Side-chain changes in a minibinder for a BlaI/MecI/CopY family regulator

The target is a BlaI/MecI/CopY family transcriptional regulator, or possibly one domain of it, from a Candidatus Bathyarchaeota archaeon. Its binding site is largely helical, combining residues near the N-terminus with a long C-terminal stretch.

Target sequence: MTDPEWIDFQPHKEDLSKVLGDLEADIMKTIWTIQTGDVKTIHKHLNMERKAAVTTVATVLDRLHAKGLVQRELVKEGGIRYVYSPAMTRTQFDSTVVRNVFKGLLESFGESAISYLVQSTGIEDKEVTEALKKRLEQIKAEE

Starting binder, 63 residues: MSIIEETFEANKKRLGEEPAEIIREMHEAVVFESGLSDKQLRKKAKTPEEFNKLIIELLLNPQ

Co-folded model of the target and the binder:
Amino acid sequence: MTDPEWIDFQPHKEDLSKVLGDLEADIMKTIWTIQTGDVKTIHKHLNMERKAAVTTVATVLDRLHAKGLVQRELVKEGGIRYVYSPAMTRTQFDSTVVRNVFKGLLESFGESAISYLVQSTGIEDKEVTEALKKRLEQIKAEE
Amino acid sequence: MSIIEETFEANKKRLGEEPAEIIREMHEAVVFESGLSDKQLRKKAKTPEEFNKLIIELLLNPQ
């Protein structure tokens, strides 16, 4: 469940908020920083920068798990709870976002997207155009 | 104003709004993946024209 349909790229927002809700983004930043933690640990680190209820953090973690961005393990010592960790690195996440954006642009606009990008340089170059076509098909096929 | 926003305005004037919007979305995605700040981008590209070319270079030579 790592696939693109949940990605809603909003280019005017900052950083991770371009693709996640603001709280989702903050929780992901926390998880990539601490690498592992239960809800209470994640909540504690998150609340250093913003206020959120523990139950809200738990709900968002369930959504992030459903999106394939975090993984979890059931732990029984000290009571039954989930321990969360990243399902992918930040670099892997960024690559997935880029693939999604270009996939959507190519599906919506086809070769016009490539043509506009070449036109932006002011120089029509068939070799550059063909190289871009190959690169974008490569990005589209990467998974 | 970011280099992306500056370049969008220049592209809009030259190519029209729809092409500029599509180009900007590609710029945002490439910059997002690159991890480069606006300050770092401006060291590599001083003008909208240079920035348009930089984006193609980044796409063709990912790092």

The binder meets this site with its first, second and fourth helices. Each variant is built on the running best, initially the starting design, and compared with it. All structures and binding effects are model predictions, which experiments might not bear out.

1. What does H27W do in the binder's second helix? Predicted affinity is much lower. His27 only grazes the target's Leu117, and the larger tryptophan does no more. Elsewhere, binder Arg14 stops packing against target Ser120, and a few other contacts shift. The ring may be hard to accommodate, but the contacts do not explain so large a loss.

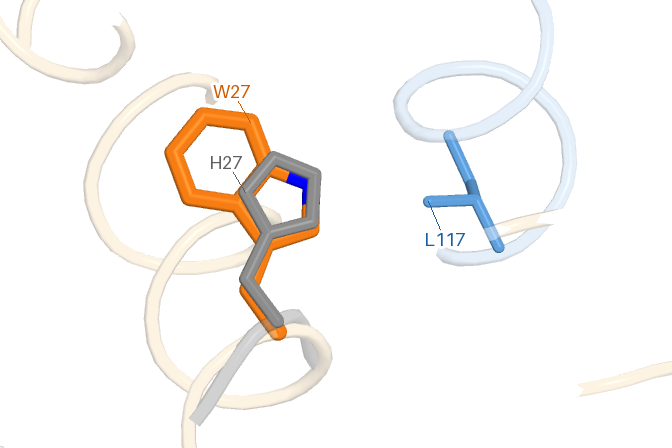
H27W beside target Leu117, with the old side chain gray, the new one orange and target residues blue. In every panel, a dashed line is a polar contact in that particular model; only those that persist from model to model count as bonds in the text.

2. How does E28D, the next position along, fare? The calculation finds little difference, and it is not kept. Like the glutamate, the shorter aspartate lies against the target's Phe9 and Pro11 and forms a salt bridge with its Lys18, so the two acids seem to do the same job.

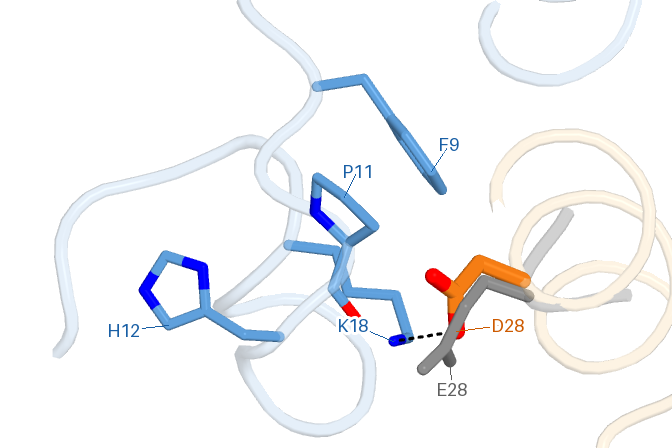
E28D with target Phe9, Pro11, His12 and Lys18.

3. What happens when R24M/E25I replaces two charged residues in the second helix? Predicted affinity is about the same, and the pair is set aside. Binder Arg24 has no lasting contact, whereas Met24 reaches target His12. Ile25 keeps the glutamate's contact with target Leu105 and trades Val101 for Phe9. These nonpolar contacts bring no net benefit in this combination.

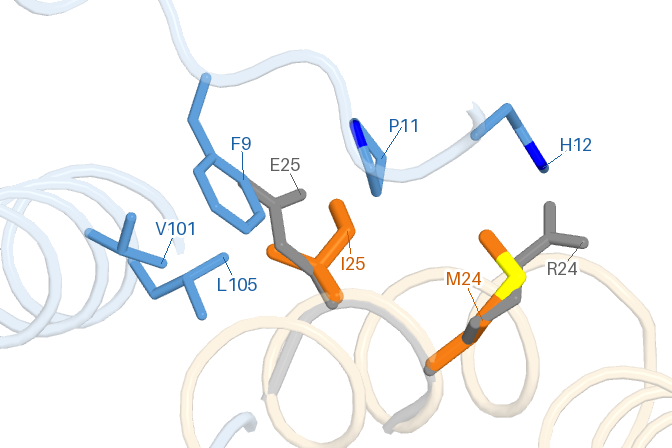
R24M/E25I with target Phe9, Pro11, His12, Val101 and Leu105.

4. How does M26L, midway along the second helix, compare? It is predicted to bind worse. Binder Met26 nestles among the target's Phe102, Leu105, Ala113 and Leu117; leucine retains all but Ala113. The binder's Val30 and Ile56 also lose packing. A long, flexible methionine probably fits this hydrophobic patch better than a branched leucine, and Met26 stays.

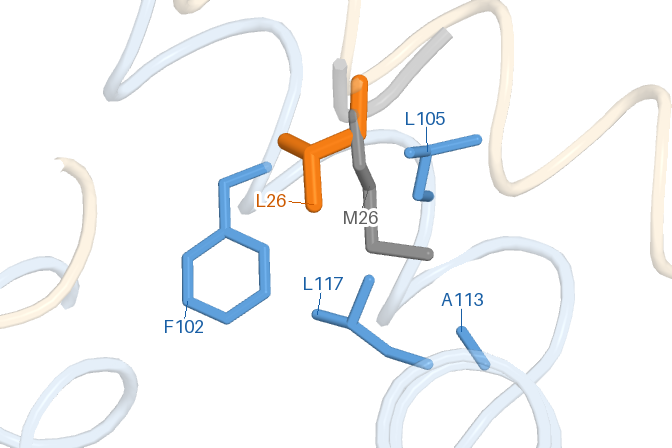
M26L among target Phe102, Leu105, Ala113 and Leu117.

5. What comes of I22V/F32K, toward opposite ends of the second helix? The pair is disfavored by the calculation and dropped. Val22 keeps the isoleucine's contacts with target Phe109, Ala113 and Tyr116. Lys32 forms a salt bridge with target Asp94 and touches Val98, but gives up the ring's packing against Asp15, Lys18 and Val97. That lost packing is a plausible cause, although the two replacements are not separated here.

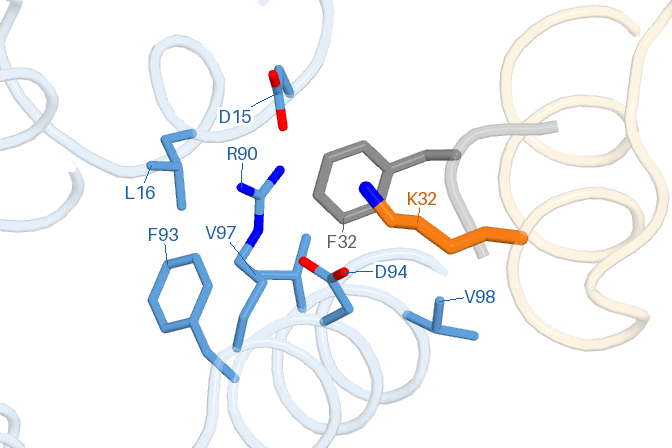
F32K with target Asp15, Leu16, Arg90, Phe93, Asp94, Val97 and Val98.

6. What does R24M do alone? It comes out level in the prediction and is not adopted. Neither arginine nor methionine holds a steady contact with the target in this setting, so the interface is essentially as before.

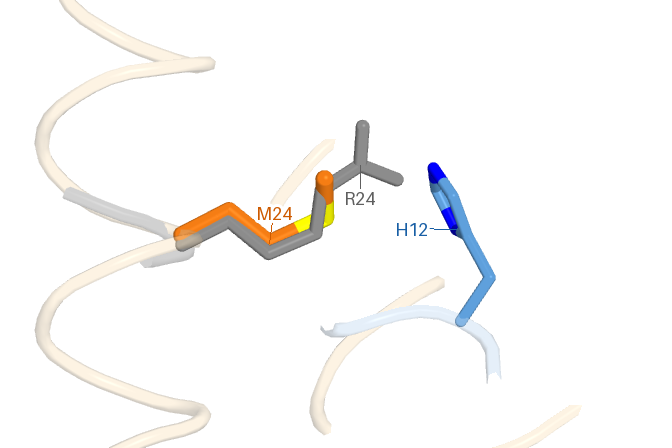
R24M near target His12.

7. And I22V/E25I together? This variant is a better predicted binder and becomes the running best. Val22 preserves the packing against target Phe109, Ala113 and Tyr116, while Ile25 sits against Phe9 and Leu105 instead of Val101 and Leu105. Binder Glu18 now touches target Phe109 and hydrogen-bonds to Tyr116, as it also does with I22V/F32K. A smaller residue at 22 may let Glu18 approach, and isoleucine may suit its nonpolar neighbors better than an acid. Neither replacement is tested alone, so the credit belongs to the pair.

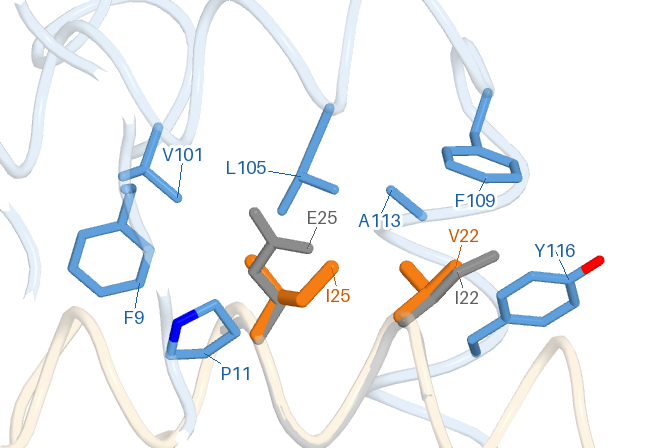
I22V/E25I with target Phe9, Pro11, Val101, Leu105, Phe109, Ala113 and Tyr116.

8. Does E49N, in the fourth helix, make a difference? Predicted binding hardly moves, and Glu49 stays. The glutamate only brushes target Thr121, and asparagine brushes Ser120 and Thr121. Charge seems to matter little at this edge of the interface.

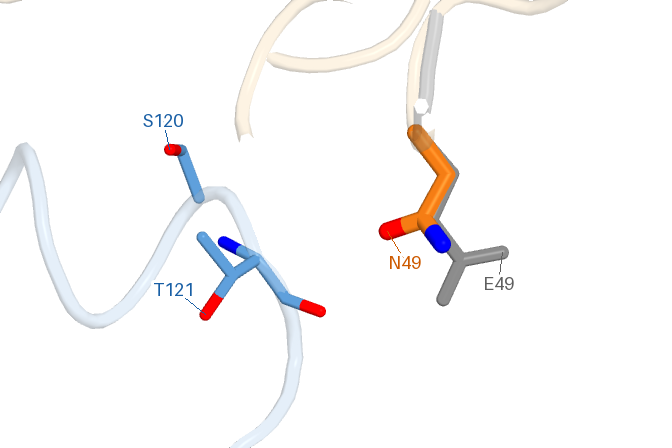
E49N near target Ser120 and Thr121.

9. What is the effect of E28S in the second helix? It comes out ahead in the prediction and is carried forward. Serine still lies against the target's Phe9 and Pro11. In place of the salt bridge, it makes hydrogen bonds to target Lys18 and to the backbone of Pro11. A hydroxyl can both donate and accept hydrogen bonds, which may suit this spot better than a carboxylate that only accepts.

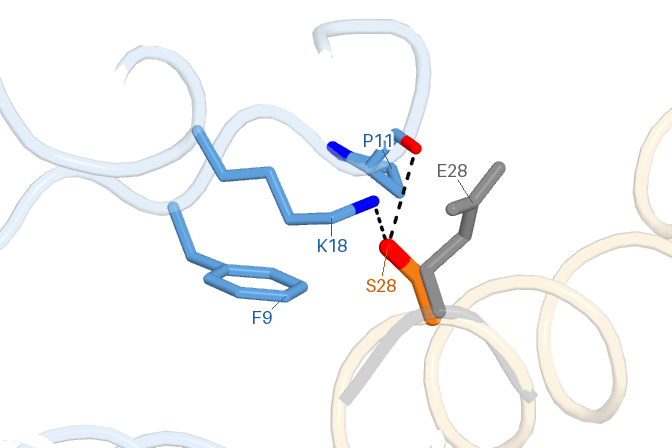
E28S with target Phe9, Pro11 and Lys18.

10. How does I55S, in the fourth helix, turn out? The calculation has no real preference, so Ile55 remains. Isoleucine makes only glancing contact with target Leu117, and serine makes no steady contact. There appears to be little at the interface to lose.

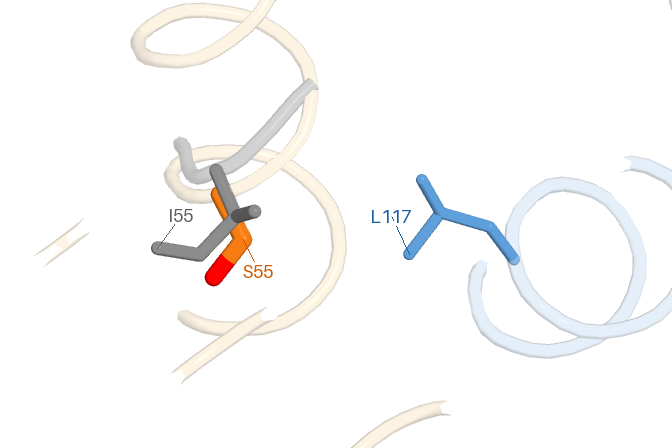
I55S near target Leu117.

11. What does R24M do now that the binder carries Val22, Ile25 and Ser28? It is favored by the calculation and joins the running best. Arg24 has no stable partner on the target, while Met24 rests against the nonpolar ring of Pro11. The same replacement makes no difference in the starting design, so the altered neighbors probably help position it. A replacement's value can depend on its surroundings.

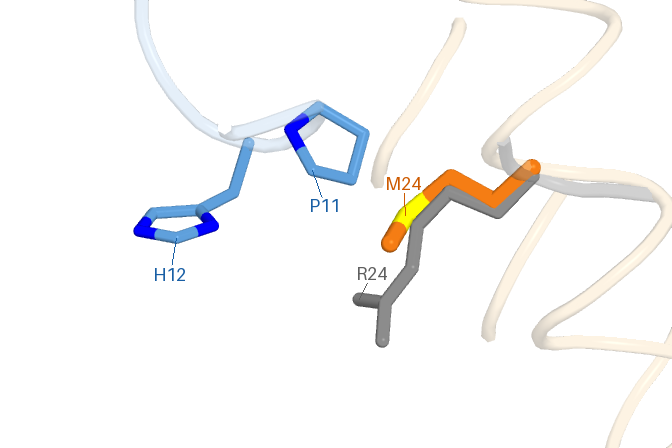
R24M with target Pro11 and His12.

12. How does the second helix respond to A29I? The variant is a poorer predicted binder, and Ala29 stays. Alanine touches only target Val101, while isoleucine also reaches Phe9, Val97, Val98 and Phe102. However, the binder's Met26 and Val30 both lose contact with Phe102. The extra bulk may prop the helix away from the target, so more contacts at one residue need not mean a better fit.

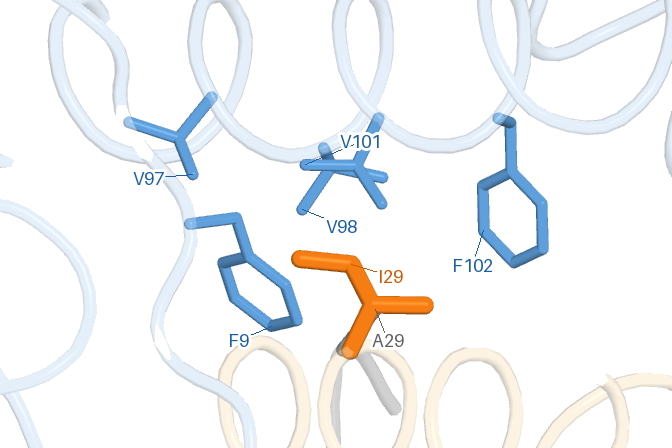
A29I among target Phe9, Val97, Val98, Val101 and Phe102.

13. What about N11F/L60F, in the first and fourth helices? The pair falls far behind in the prediction and is discarded. Phe11 packs against target Ser120, which the asparagine only skims, and Phe60 meets the same target Ala131 and Leu132 as the leucine. Meanwhile, binder Lys53 and Ile56 lose target Thr121, and binder Arg14 loses its hydrogen bond to Gln119. The rings may shift these helices, but neither can be blamed individually.

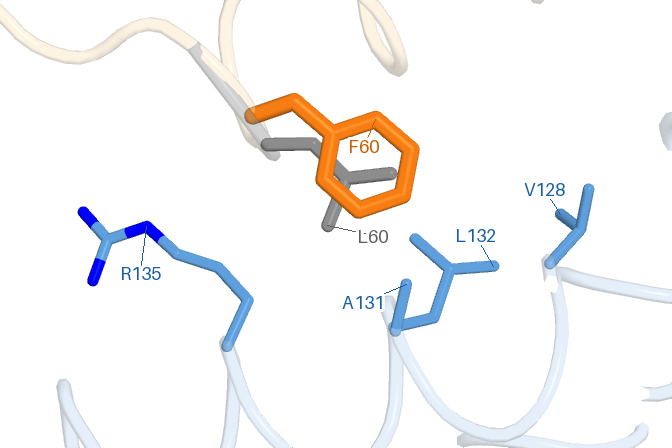
L60F with target Val128, Ala131, Leu132 and Arg135.

14. What follows from F32N, late in the second helix? It is predicted to bind much worse, so Phe32 stays. In the running best, this ring is surrounded by the target's Asp15, Leu16, Lys18, Phe93, Asp94 and Val97. Asparagine makes only faint contact with Asp15, Lys18 and Asp94. A small polar side chain probably leaves the pocket underfilled and its nonpolar surfaces uncovered.

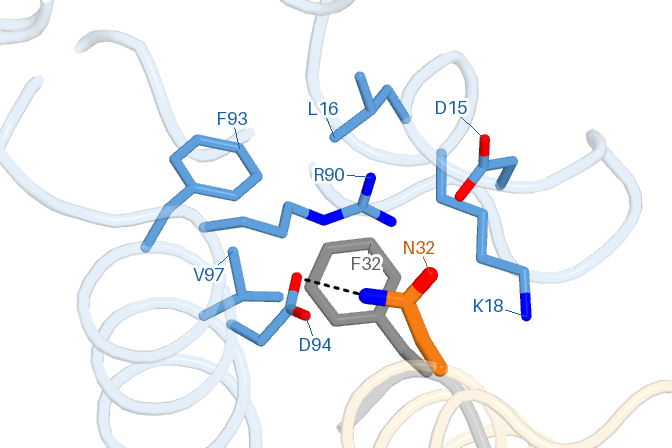
F32N with target Asp15, Leu16, Lys18, Arg90, Phe93, Asp94 and Val97.

15. How does R14I fare in the first helix? Predicted affinity is essentially unchanged, and the replacement is not kept. Binder Arg14 packs against target Ser120 and hydrogen-bonds to the backbone of Gln119 and Ser120; isoleucine holds none of these contacts. The bonds may add little because water can satisfy the same groups.

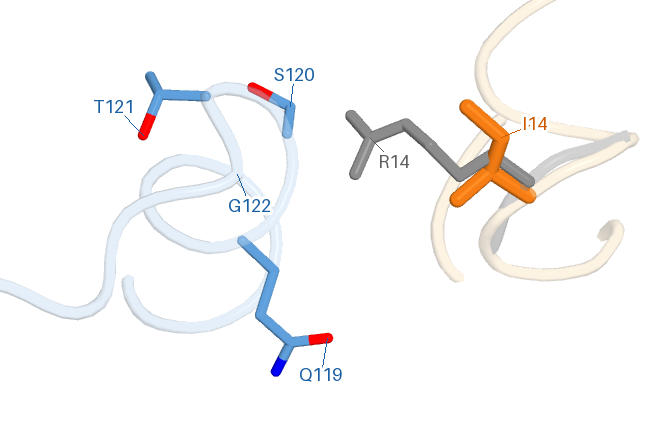
R14I near target Gln119, Ser120, Thr121 and Gly122.

16. What does F32L do in the second helix? It finishes about even in the prediction, and Phe32 is retained. Leucine keeps contact with target Asp15, Lys18 and Val97, while losing Leu16, Phe93 and Asp94. Set beside the asparagine result, this suggests that hydrophobic bulk matters more than an aromatic ring.

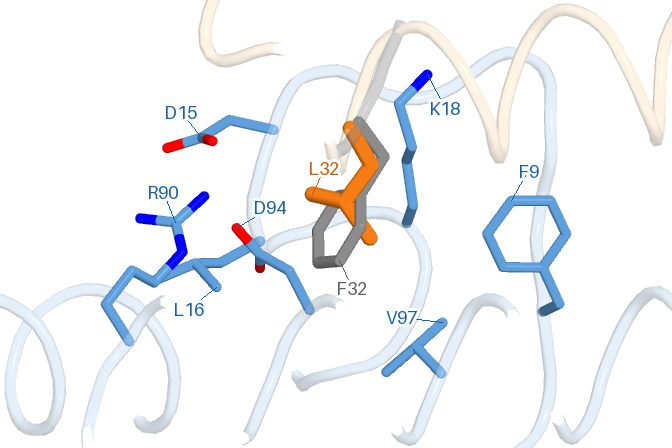
F32L with target Phe9, Asp15, Leu16, Lys18, Arg90, Asp94 and Val97.

17. What happens with S28D? It is strongly disfavored by the calculation, and Ser28 stays. Aspartate restores the salt bridge to target Lys18 but lacks serine's hydrogen bond to the Pro11 backbone. Binder Ile25 also loses contact with target Phe9 and Pro11. Aspartate matches glutamate in the starting design, but here it displaces a hydroxyl and seems to disturb the packing nearby.

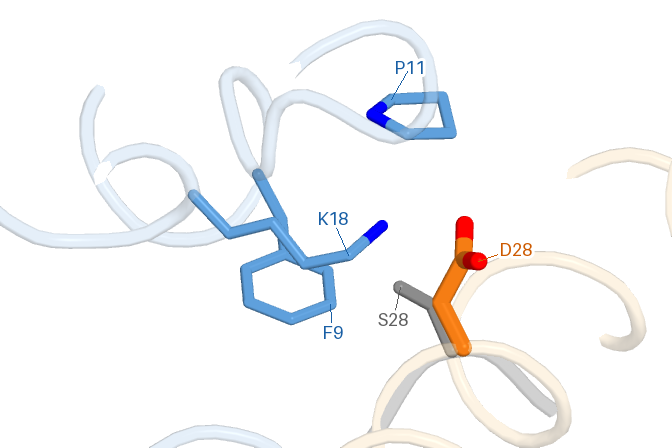
S28D with target Phe9, Pro11 and Lys18.

18. How does S28V compare? Predicted affinity drops sharply, and serine is again retained. Valine packs against the target's Phe9, Pro11 and Lys18 but makes neither of serine's hydrogen bonds. Both acids also lack the backbone bond, so the variants at this position together point to the hydroxyl as the likely source of serine's advantage.

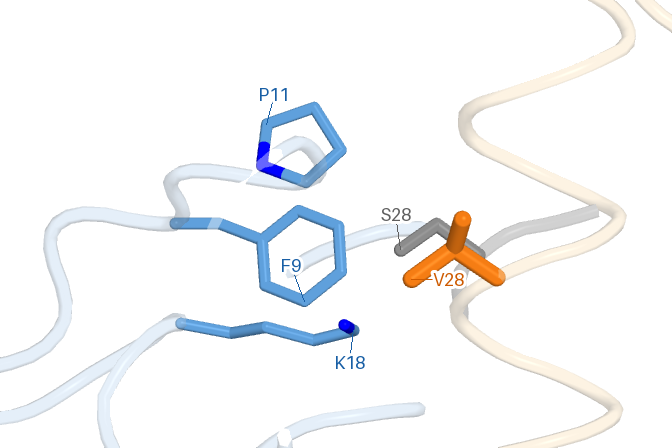
S28V with target Phe9, Pro11 and Lys18.

The best design overall carries I22V/R24M/E25I/E28S, all in the second helix. It is predicted to bind far better than the starting design, with a confidently modelled interface.

Final binder: MSIIEETFEANKKRLGEEPAEVIMIMHSAVVFESGLSDKQLRKKAKTPEEFNKLIIELLLNPQ

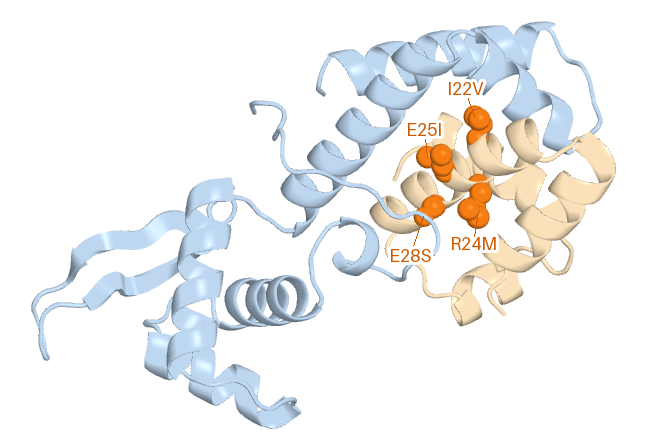
The final complex, with the target pale blue, the binder pale orange and the side chains that differ from the start as orange spheres.

The predictions favor a binder whose second helix lays well-fitted nonpolar side chains along the target. That means methionine at binder position 26 for the patch around target Phe102 and Leu117, a small alanine at 29, and phenylalanine or leucine at 32 beside target Val97. Valine at 22 and isoleucine at 25 are favored as a pair. Near target Pro11 and Lys18, the preference is for serine at binder position 28, with methionine at 24 once those other replacements are in place. In the fourth helix, binder Ile56, Leu59 and Leu60 cover target Leu132 and its neighbors, though none is tested alone.

Binder positions 14, 49 and 55 tolerate the replacements tried. The predictions advise against tryptophan at 27, isoleucine at 29, leucine at 26, aspartate or valine in place of Ser28, and phenylalanines at 11 and 60 together. They also disfavor asparagine at 32, and probably lysine there, even though it gains a salt bridge.